# Reading an antibody interface with Gp45, change by change

The starting design is an antibody Fv, a pair of heavy-chain and light-chain variable domains, aimed at the protein Gp45. The structures and binding changes described here are computational predictions, not experimental observations.

Target sequence: MSLIKDAVTEAGGATVVATAFGISRISIYEWIDKGRVPEKRVLPLARLTNWKFTPHQLAPALYPNPRDGLPA

Starting design: VH: QVQLVQSGAEVKKPGASVKVSCKAFGYTFTKSIIHWVRQAPGQGLEWVGYIIIDDGRTNYAQKFQGRVTMTRDTSISTAYMELSRLRSDDTAVYYCARDEGSRGGYDIWGQGTMVTVSS VL: DIQMTQSPSSVSASVGDRVTIACRASESTGISVNWYQQRPGKAPQLLIYANNFLQSGVPSRFSGSGSGTDFTLTINSLQPEDFATYYCQQDFYKSMTFGGGTKLEIK

Computed backbone of the complex, before any changes:
């Protein structure tokens, strides 16, 4: 079970995430399969999880420090 | 009146192929995903796969991989499912169903196409 | 694939009863579970999507609840037209698997 799947589950599931982003649920399935969230979606997804999944956790190459992308 | 209308019943012998059509009416066909679901007599529902109508990308259930092909023709708003190397346990009603894409669930279903495979 | 185990396989109830149908996923689906009604000889019809959202035109006596692995469909004040088979379905990840169905018979 991937970290991306857990984050999507925390955000309320594929329907909630897809609706919030105005995209198809198929895109969410593909993120889970690939283990990768598109760069522009990392921060918004973390926000949807109420920061229970941080940008660092979701995309450590883009957010190398544990607090990167978190609100002040 | 949004609807999906499927092709008629088919009787096939083992080893043959069948191609079922599903024509969409009353909505923008290219903005949907068409799923195929089958139901053997007296049995439950079984997901076969989907096709994203906009770009034609497909995803098939593992048990059908290599035997099923899903296509569409956007000029006539029609999706197709072809199942090859038929065997008797492929006997089922095959439904097409619309997935809007973002919210989930299949809100419009075709009437079903009975495919009977017998020797 | 995520397996969906549905129970009971059948139930008999009277008009006016409250009926609950359970569905358990082999791994978490979040809230990505749908419910369908299938009357004899007809295609399935969507009742509930994304766990607890009611499809347009579905009576309010139908409701969904749950999360993760455990989901329920509840029919309050059962009506004669509710005689049908009910299916849960996950559409969270990979295959879009259905439960085995629950046949509801009205006494």
């Amino acid at each position: 079970m991937s970290l991306i799947k857990d984050a999507v589950t925390e955000a309320g599931g594929a329907t909630v995430v897809a609706t919030a982003f105005g995209i198809s649920r198929i895109s969410i399935y593909e993120w889970i399969d690939k283990g990768r969230v598109p760069e522009k979606r990392v921060l918004p997804l973390a926000r949807l999880t109420n920061w229970k999944f941080t940008p660092h956790q979701l995309a450590p190459a883009l957010y190398p420090n544990p607090r990167d992308g978190l609100p002040a | 009146q949004v609807q999906l209308v499927q092709s008629g019943a088919e009787v096939k012998k083992p080893g043959a192929s069948v191609k079922v059509s599903c024509k969409a009416f009353g909505y923008t066909f290219t903005k949907s995903i068409i799923h195929w679901v089958r139901q053997a007599p007296g049995q439950g529902l079984e997901w076969v796969g989907y096709i994203i109508i906009d770009d034609g990308r497909t995803n098939y259930a593992q048990k059908f991989q290599g035997r099923v092909t899903m296509t569409r023709d956007t000029s006539i708003s029609t999706a197709y499912m072809e199942l090859s190397r038929l065997r008797s346990d492929d006997t089922a009603v095959y439904y097409c169903a619309r997935d809007e894409g973002s919210r989930g669930g299949y809100d419009i279903w075709g009437q079903g196409t009975m495919v009977t495979v017998s020797s | 694939d995520i397996q969906m185990t549905q129970s009971p396989s059948s139930v008999s109830a009277s008009v006016g009863d409250r009926v609950t149908i359970a569905c358990r996923a082999s791994e978490s689906t979040g809230i990505s579970v749908n419910w369908y009604q299938q009357r004899p000889g007809k295609a399935p019809q969507l009742l509930i999507y994304a766990n607890n959202f009611l499809q347009s035109g579905v009576p309010s006596r139908f409701s969904g609840s749950g999360s993760g692995t455990d989901f329920t469909l509840t029919i309050n004040s059962l009506q004669p037209e509710d005689f049908a088979t009910y299916y849960c379905q996950q559409d969270f990840y990979k295959s879009m698997t259905f439960g085995g169905g629950t046949k509801l018979e009205i006494k």

Residues are numbered sequentially along each chain, not by an antibody scheme.

The Fv sits against a mostly helical face of Gp45. Target R25 forms salt bridges with heavy-chain D99 and light-chain D91, and hydrogen-bonds to the backbone of heavy-chain G101. Heavy-chain I33, Y50 and I52 gather around target I26, while heavy-chain R57 pairs with target E30. In CDR-H3, S102 rests on target A18 and the backbone of R103 hydrogen-bonds to target T15.

On the light-chain side, CDR-L1 meets target K5 and G12, and CDR-L2 lies against target T15. CDR-L3 covers target K5, Y29, I32 and D33. Each candidate is built from the best design so far, called the baseline, and compared with it.

## 1. Light-chain D91W

For the binder carrying light-chain D91W, predicted association with the target is disfavored relative to the baseline. The aspartate in CDR-L3 pairs with target R25, and its backbone hydrogen-bonds to target Y29. With tryptophan, the model finds no reliable binding arrangement, plausibly because a bulky neutral ring cannot stand in for a small charged group. The starting design stays.

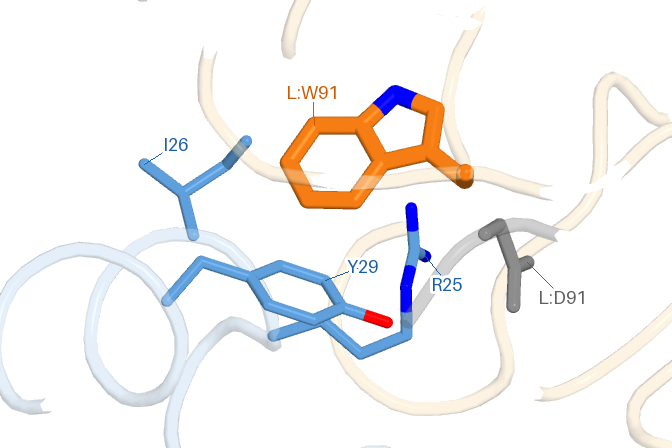
Light-chain D91W beside target R25, I26 and Y29, with the old side chain in gray, the new one in orange and target residues in blue. The close-ups each come from a single predicted structure, whose polar contacts are dashed; a bond that most other predictions lack is treated as absent in the text.

## 2. Light-chain G30R

The light-chain G30R variant is predicted to be a stronger binder than the baseline. The glycine in CDR-L1 only grazes target T9, and the arginine finds no lasting partner.

The differences lie elsewhere. Target Y29 gains a hydrogen bond from light-chain D91 and packing from light-chain F92, while easing away from light-chain M96. Light-chain E27 loses its salt bridge to target K5, and light-chain I31 comes off target G12. This mixed exchange does not clearly explain the gain, but G30R joins the baseline.

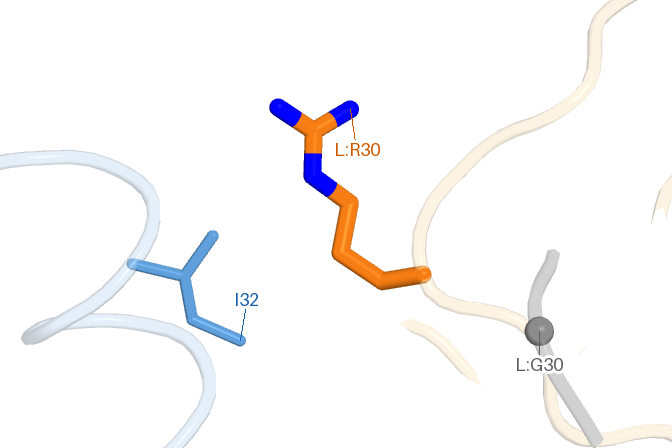
Light-chain G30R near target I32, with the previous binder overlaid on the new pose.

## 3. Heavy-chain D99Y

Heavy-chain D99Y appears highly detrimental to predicted binding. This CDR-H3 aspartate is the heavy chain's charged partner for target R25, and with tyrosine in its place the complex cannot be modelled with confidence. Lost charge and added bulk are both likely causes. The baseline keeps D99.

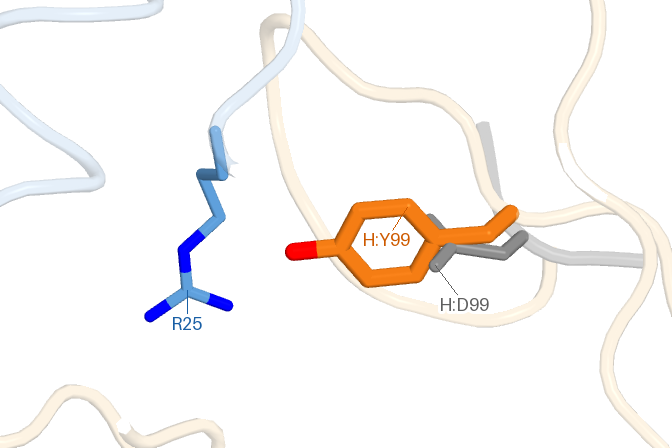
Heavy-chain D99Y beside target R25.

## 4. Light-chain T29S/R30G/Y93M

Modelled binding after light-chain T29S/R30G/Y93M is better than that of the baseline. In CDR-L1, position 29 brushes target K5 as either threonine or serine, as does the restored G30.

In CDR-L3, Y93 lies across target I26, Y29, E30 and D33 and hydrogen-bonds to D33. Methionine gives up that bond and the I26 contact but keeps the rest. Its flexible side chain may fit this helix more easily, although this candidate alone cannot apportion the credit. All three changes carry forward, undoing G30R.

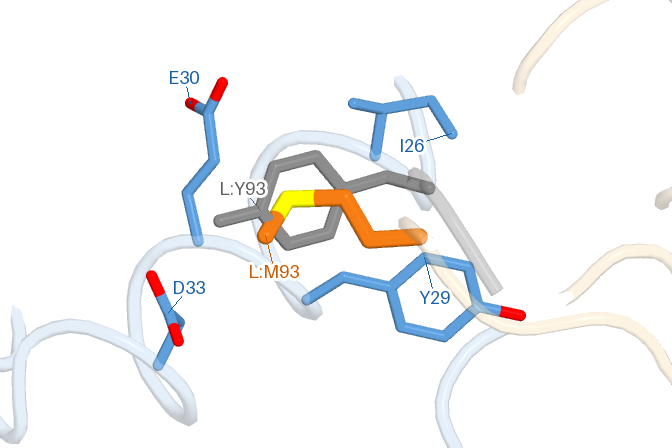
Light-chain Y93M against target I26, Y29, E30 and D33.

## 5. Light-chain M96F

With light-chain M96F, computed association with the target is favored over the baseline. Both side chains at this CDR-L3 position make only glancing contact with target R25, I26 and Y29. Nearby, however, light-chain M93 now packs against target I32. The rigid ring may therefore help indirectly, by supporting the shape of the loop. F96 is kept.

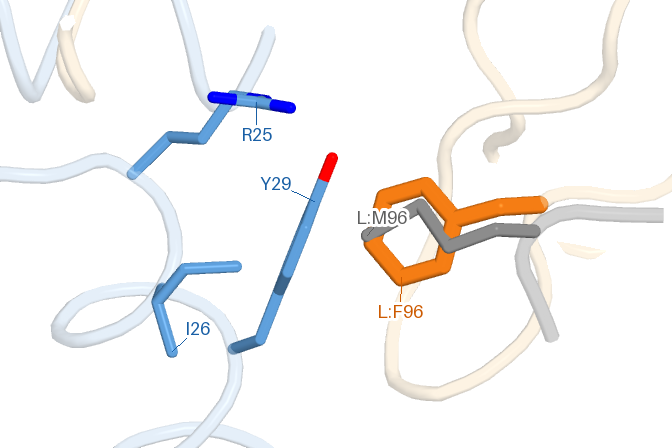
Light-chain M96F near target R25, I26 and Y29.

## 6. Light-chain S29W

Built from the baseline, the light-chain S29W variant is expected to be the weaker binder. Serine hardly reaches target K5, whereas tryptophan lies against both target M1 and K5. The added contact does not explain the decline, though holding a large ring against flexible side chains near the target's terminus may cost more than it returns. S29 stays.

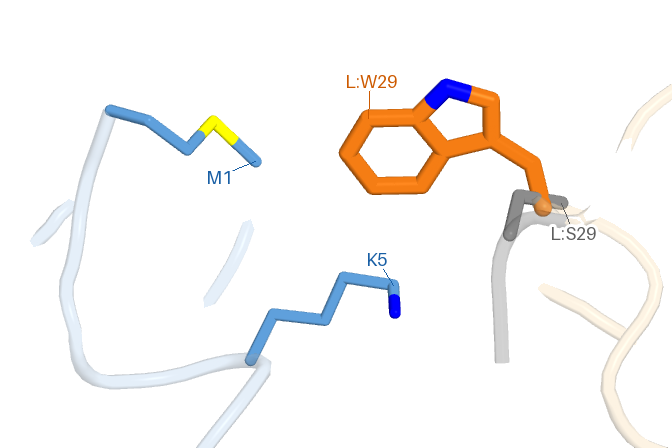
Light-chain S29W beside target M1 and K5.

## 7. Heavy-chain R103E with light-chain S29N/D91M

Heavy-chain R103E with light-chain S29N/D91M appears severely detrimental to modelled binding. No dependable pose emerges. In the baseline, heavy-chain R103 holds target T15 through its backbone, light-chain S29 skims target K5, and light-chain D91 engages target R25 and Y29.

Removing the aspartate's charge is a natural suspect, but the charge reversal in CDR-H3 could also matter, and the effects cannot be separated. None of the changes is kept.

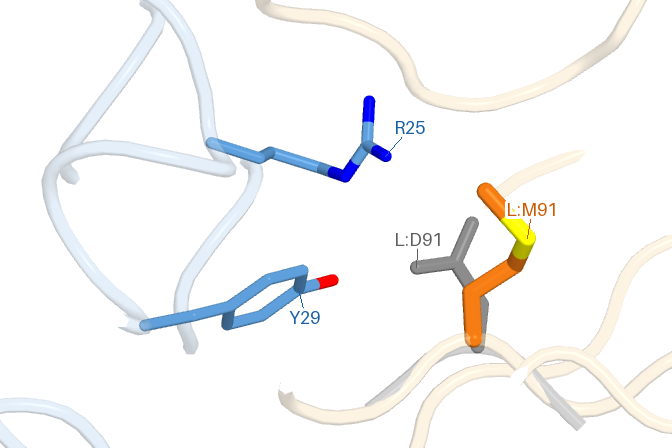
Light-chain D91M beside target R25 and Y29.

## 8. Light-chain M93Y

Predicted binding after light-chain M93Y is worse than that of the baseline. Methionine packs against target Y29, I32 and D33. The returning tyrosine trades I32 for E30 and does not recover its earlier hydrogen bond to D33.

This reversal isolates one change from candidate 4 and shows a preference for methionine in the current setting, perhaps because it reaches the nonpolar side chain of target I32. M93 remains.

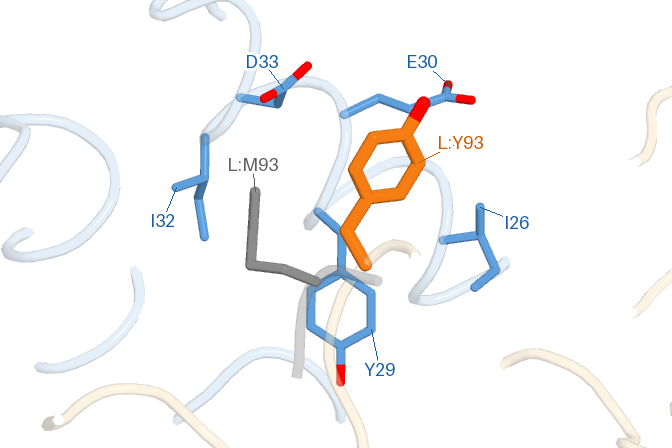
Light-chain M93Y among target I26, Y29, E30, I32 and D33.

## 9. Heavy-chain S102Y with light-chain F92Y/M93W

For the binder carrying heavy-chain S102Y and light-chain F92Y/M93W, predicted association is strongly disfavored relative to the baseline. Heavy-chain S102 sits against target A18, while tyrosine only skims a wider patch running from target T15 to R25. Light-chain Y92 loosens the packing that phenylalanine has with target K5 and Y29. Light-chain W93 picks up target I26 and E30 but loses I32.

All three side chains grow, and together they may spoil a close fit, though no single one can be blamed. The baseline is unchanged.

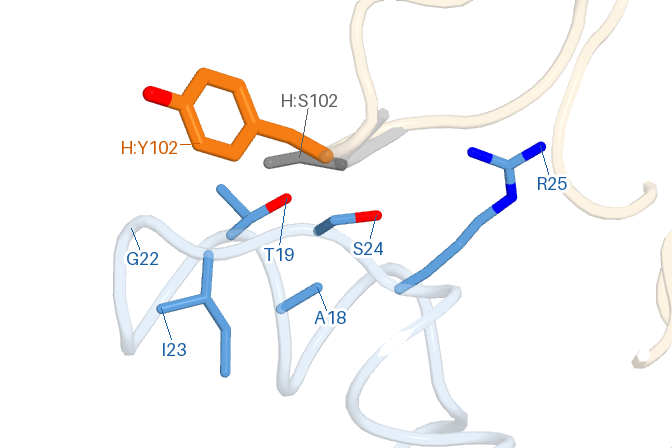
Heavy-chain S102Y near target A18, T19, G22, I23, S24 and R25.

## 10. Heavy-chain Y50W with light-chain F92Y/M93Y

The variant combining heavy-chain Y50W with light-chain F92Y/M93Y is computed to be a weaker binder than the baseline. In CDR-H2, tryptophan keeps the tyrosine's contact with target I26, which light-chain F96 now packs against too. However, light-chain Y92 loses its packing with target K5, and light-chain Y93 again swaps target I32 for E30.

M93Y is unfavorable alone and may account for the result, leaving the other two changes unresolved. All are dropped.

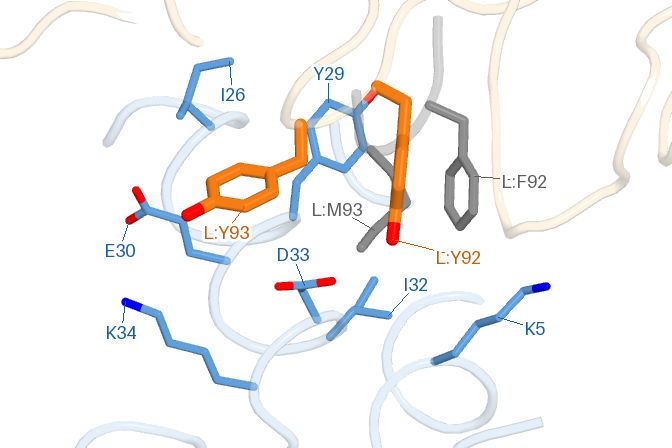
Light-chain F92Y/M93Y with target K5, I26, Y29, E30, I32, D33 and K34.

## 11. Heavy-chain D99E/G104W with light-chain F96D

Heavy-chain D99E/G104W with light-chain F96D appears very damaging to computed binding. The model cannot settle on a placement, so only the old contacts offer clues.

All three positions border target R25. Heavy-chain E99 keeps the charge used in the salt bridge but lengthens its reach, heavy-chain W104 adds a large ring where there was no side chain, and light-chain D96 replaces an aromatic group with a charge. Any of these could disturb the site, and none carries forward.

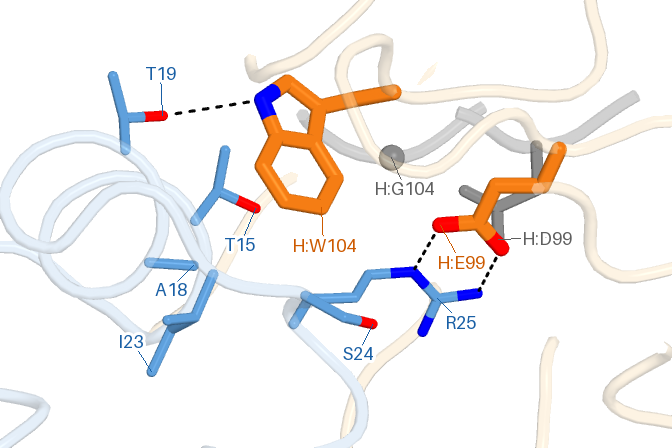
Heavy-chain D99E/G104W near target T15, A18, T19, I23, S24 and R25.

## 12. Heavy-chain G104R

Binding after heavy-chain G104R is predicted to be far worse than that of the baseline. The CDR-H3 glycine lightly touches target T15 and R25. Arginine hydrogen-bonds to target T15 and Y29, but also presses its positive charge against target R25.

Other hydrogen bonds appear, from heavy-chain Y50, R57 and R103 to target E30, S27 and R25 respectively. Meanwhile, heavy-chain S102 loses its packing with target A18, and heavy-chain R103 and light-chain A50 lose their hold on target T15. Repulsion and this displacement probably outweigh the new bonds. G104 stays.

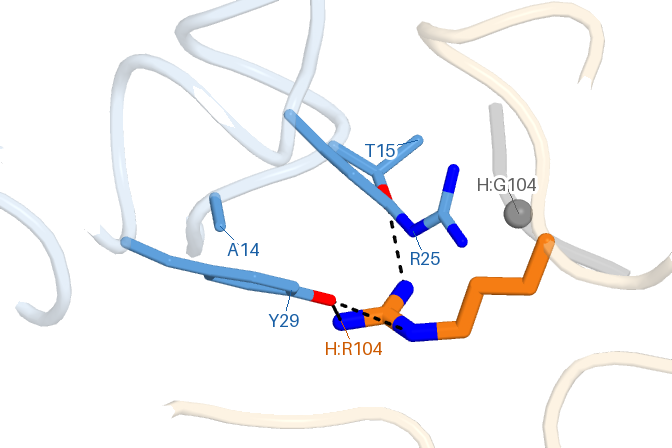
Heavy-chain G104R beside target A14, T15, R25 and Y29.

## 13. Light-chain D91V

With light-chain D91V, modelled association is heavily disfavored relative to the baseline. The salt bridge to target R25 and the hydrogen bonds to target Y29 give way to faint contact. Valine is close to aspartate in size, which suggests that this position depends on charge and hydrogen bonding, not just on room. The change is discarded.

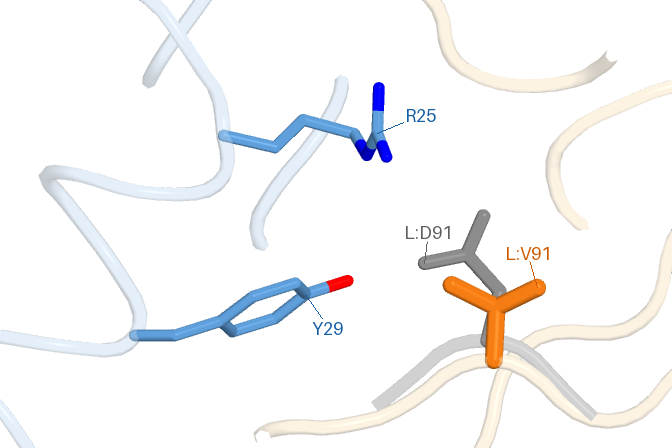
Light-chain D91V beside target R25 and Y29.

## 14. Heavy-chain R103Y

The heavy-chain R103Y variant is predicted to be a much weaker binder than the baseline. The backbone hydrogen bond to target T15 disappears, and tyrosine merely brushes target T15, T19 and R25. Tyrosine has the same backbone groups as arginine, so the side chain probably influences how CDR-H3 presents them. The baseline retains R103.

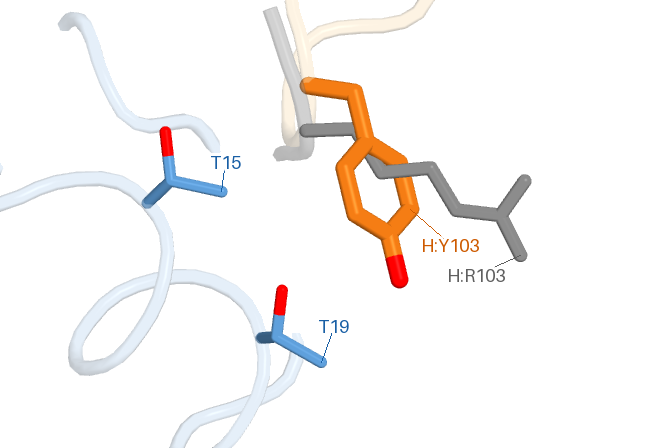
Heavy-chain R103Y near target T15 and T19.

## 15. Light-chain D91Y

Light-chain D91Y appears strongly detrimental to predicted binding. The ring packs against target R25, but the salt bridge and the hydrogen bonds to target Y29 are gone. Aromatic rings can pair well with arginine, yet here that seems a poor substitute for a carboxylate. D91 stays.

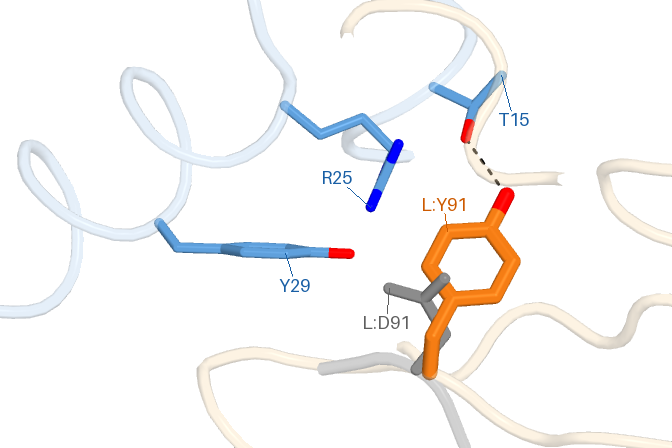
Light-chain D91Y beside target T15, R25 and Y29.

## What Gp45 wants from a binder

The best design overall is candidate 5, which differs from the start by light-chain T29S/Y93M/M96F. It is predicted to bind far better than the starting design, and its interface is modelled with confidence.

Final design: VH: QVQLVQSGAEVKKPGASVKVSCKAFGYTFTKSIIHWVRQAPGQGLEWVGYIIIDDGRTNYAQKFQGRVTMTRDTSISTAYMELSRLRSDDTAVYYCARDEGSRGGYDIWGQGTMVTVSS VL: DIQMTQSPSSVSASVGDRVTIACRASESSGISVNWYQQRPGKAPQLLIYANNFLQSGVPSRFSGSGSGTDFTLTINSLQPEDFATYYCQQDFMKSFTFGGGTKLEIK

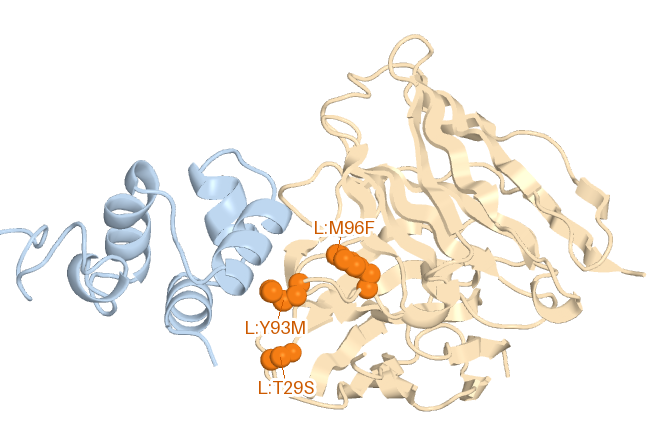
The whole final complex, with Gp45 in pale blue, the binder in pale orange and side chains that differ from the start as orange spheres.

Above all, the predictions favor aspartates at heavy-chain 99 and light-chain 91 to meet target R25, with the latter also hydrogen-bonding to target Y29. They favor keeping CDR-H3 intact, with small residues at G101, S102 and G104 and arginine at 103, so that the loop lies close to target T15, A18 and R25.

Around that polar center, heavy-chain I33 and Y50 cover target I26, heavy-chain R57 pairs with target E30, and light-chain Y49 and A50 rest on target T15. Light-chain F92 spans target K5 and Y29. None of these is tested alone. Single changes do support a flexible, nonpolar methionine at light-chain 93, against target Y29, I32 and D33, and a phenylalanine at light-chain 96.

The predictions disfavor removing either aspartate, placing a positive charge beside target R25, and adding bulk at light-chain 29 or heavy-chain 104. At both of those positions a larger side chain makes new contacts, yet predicted binding falls.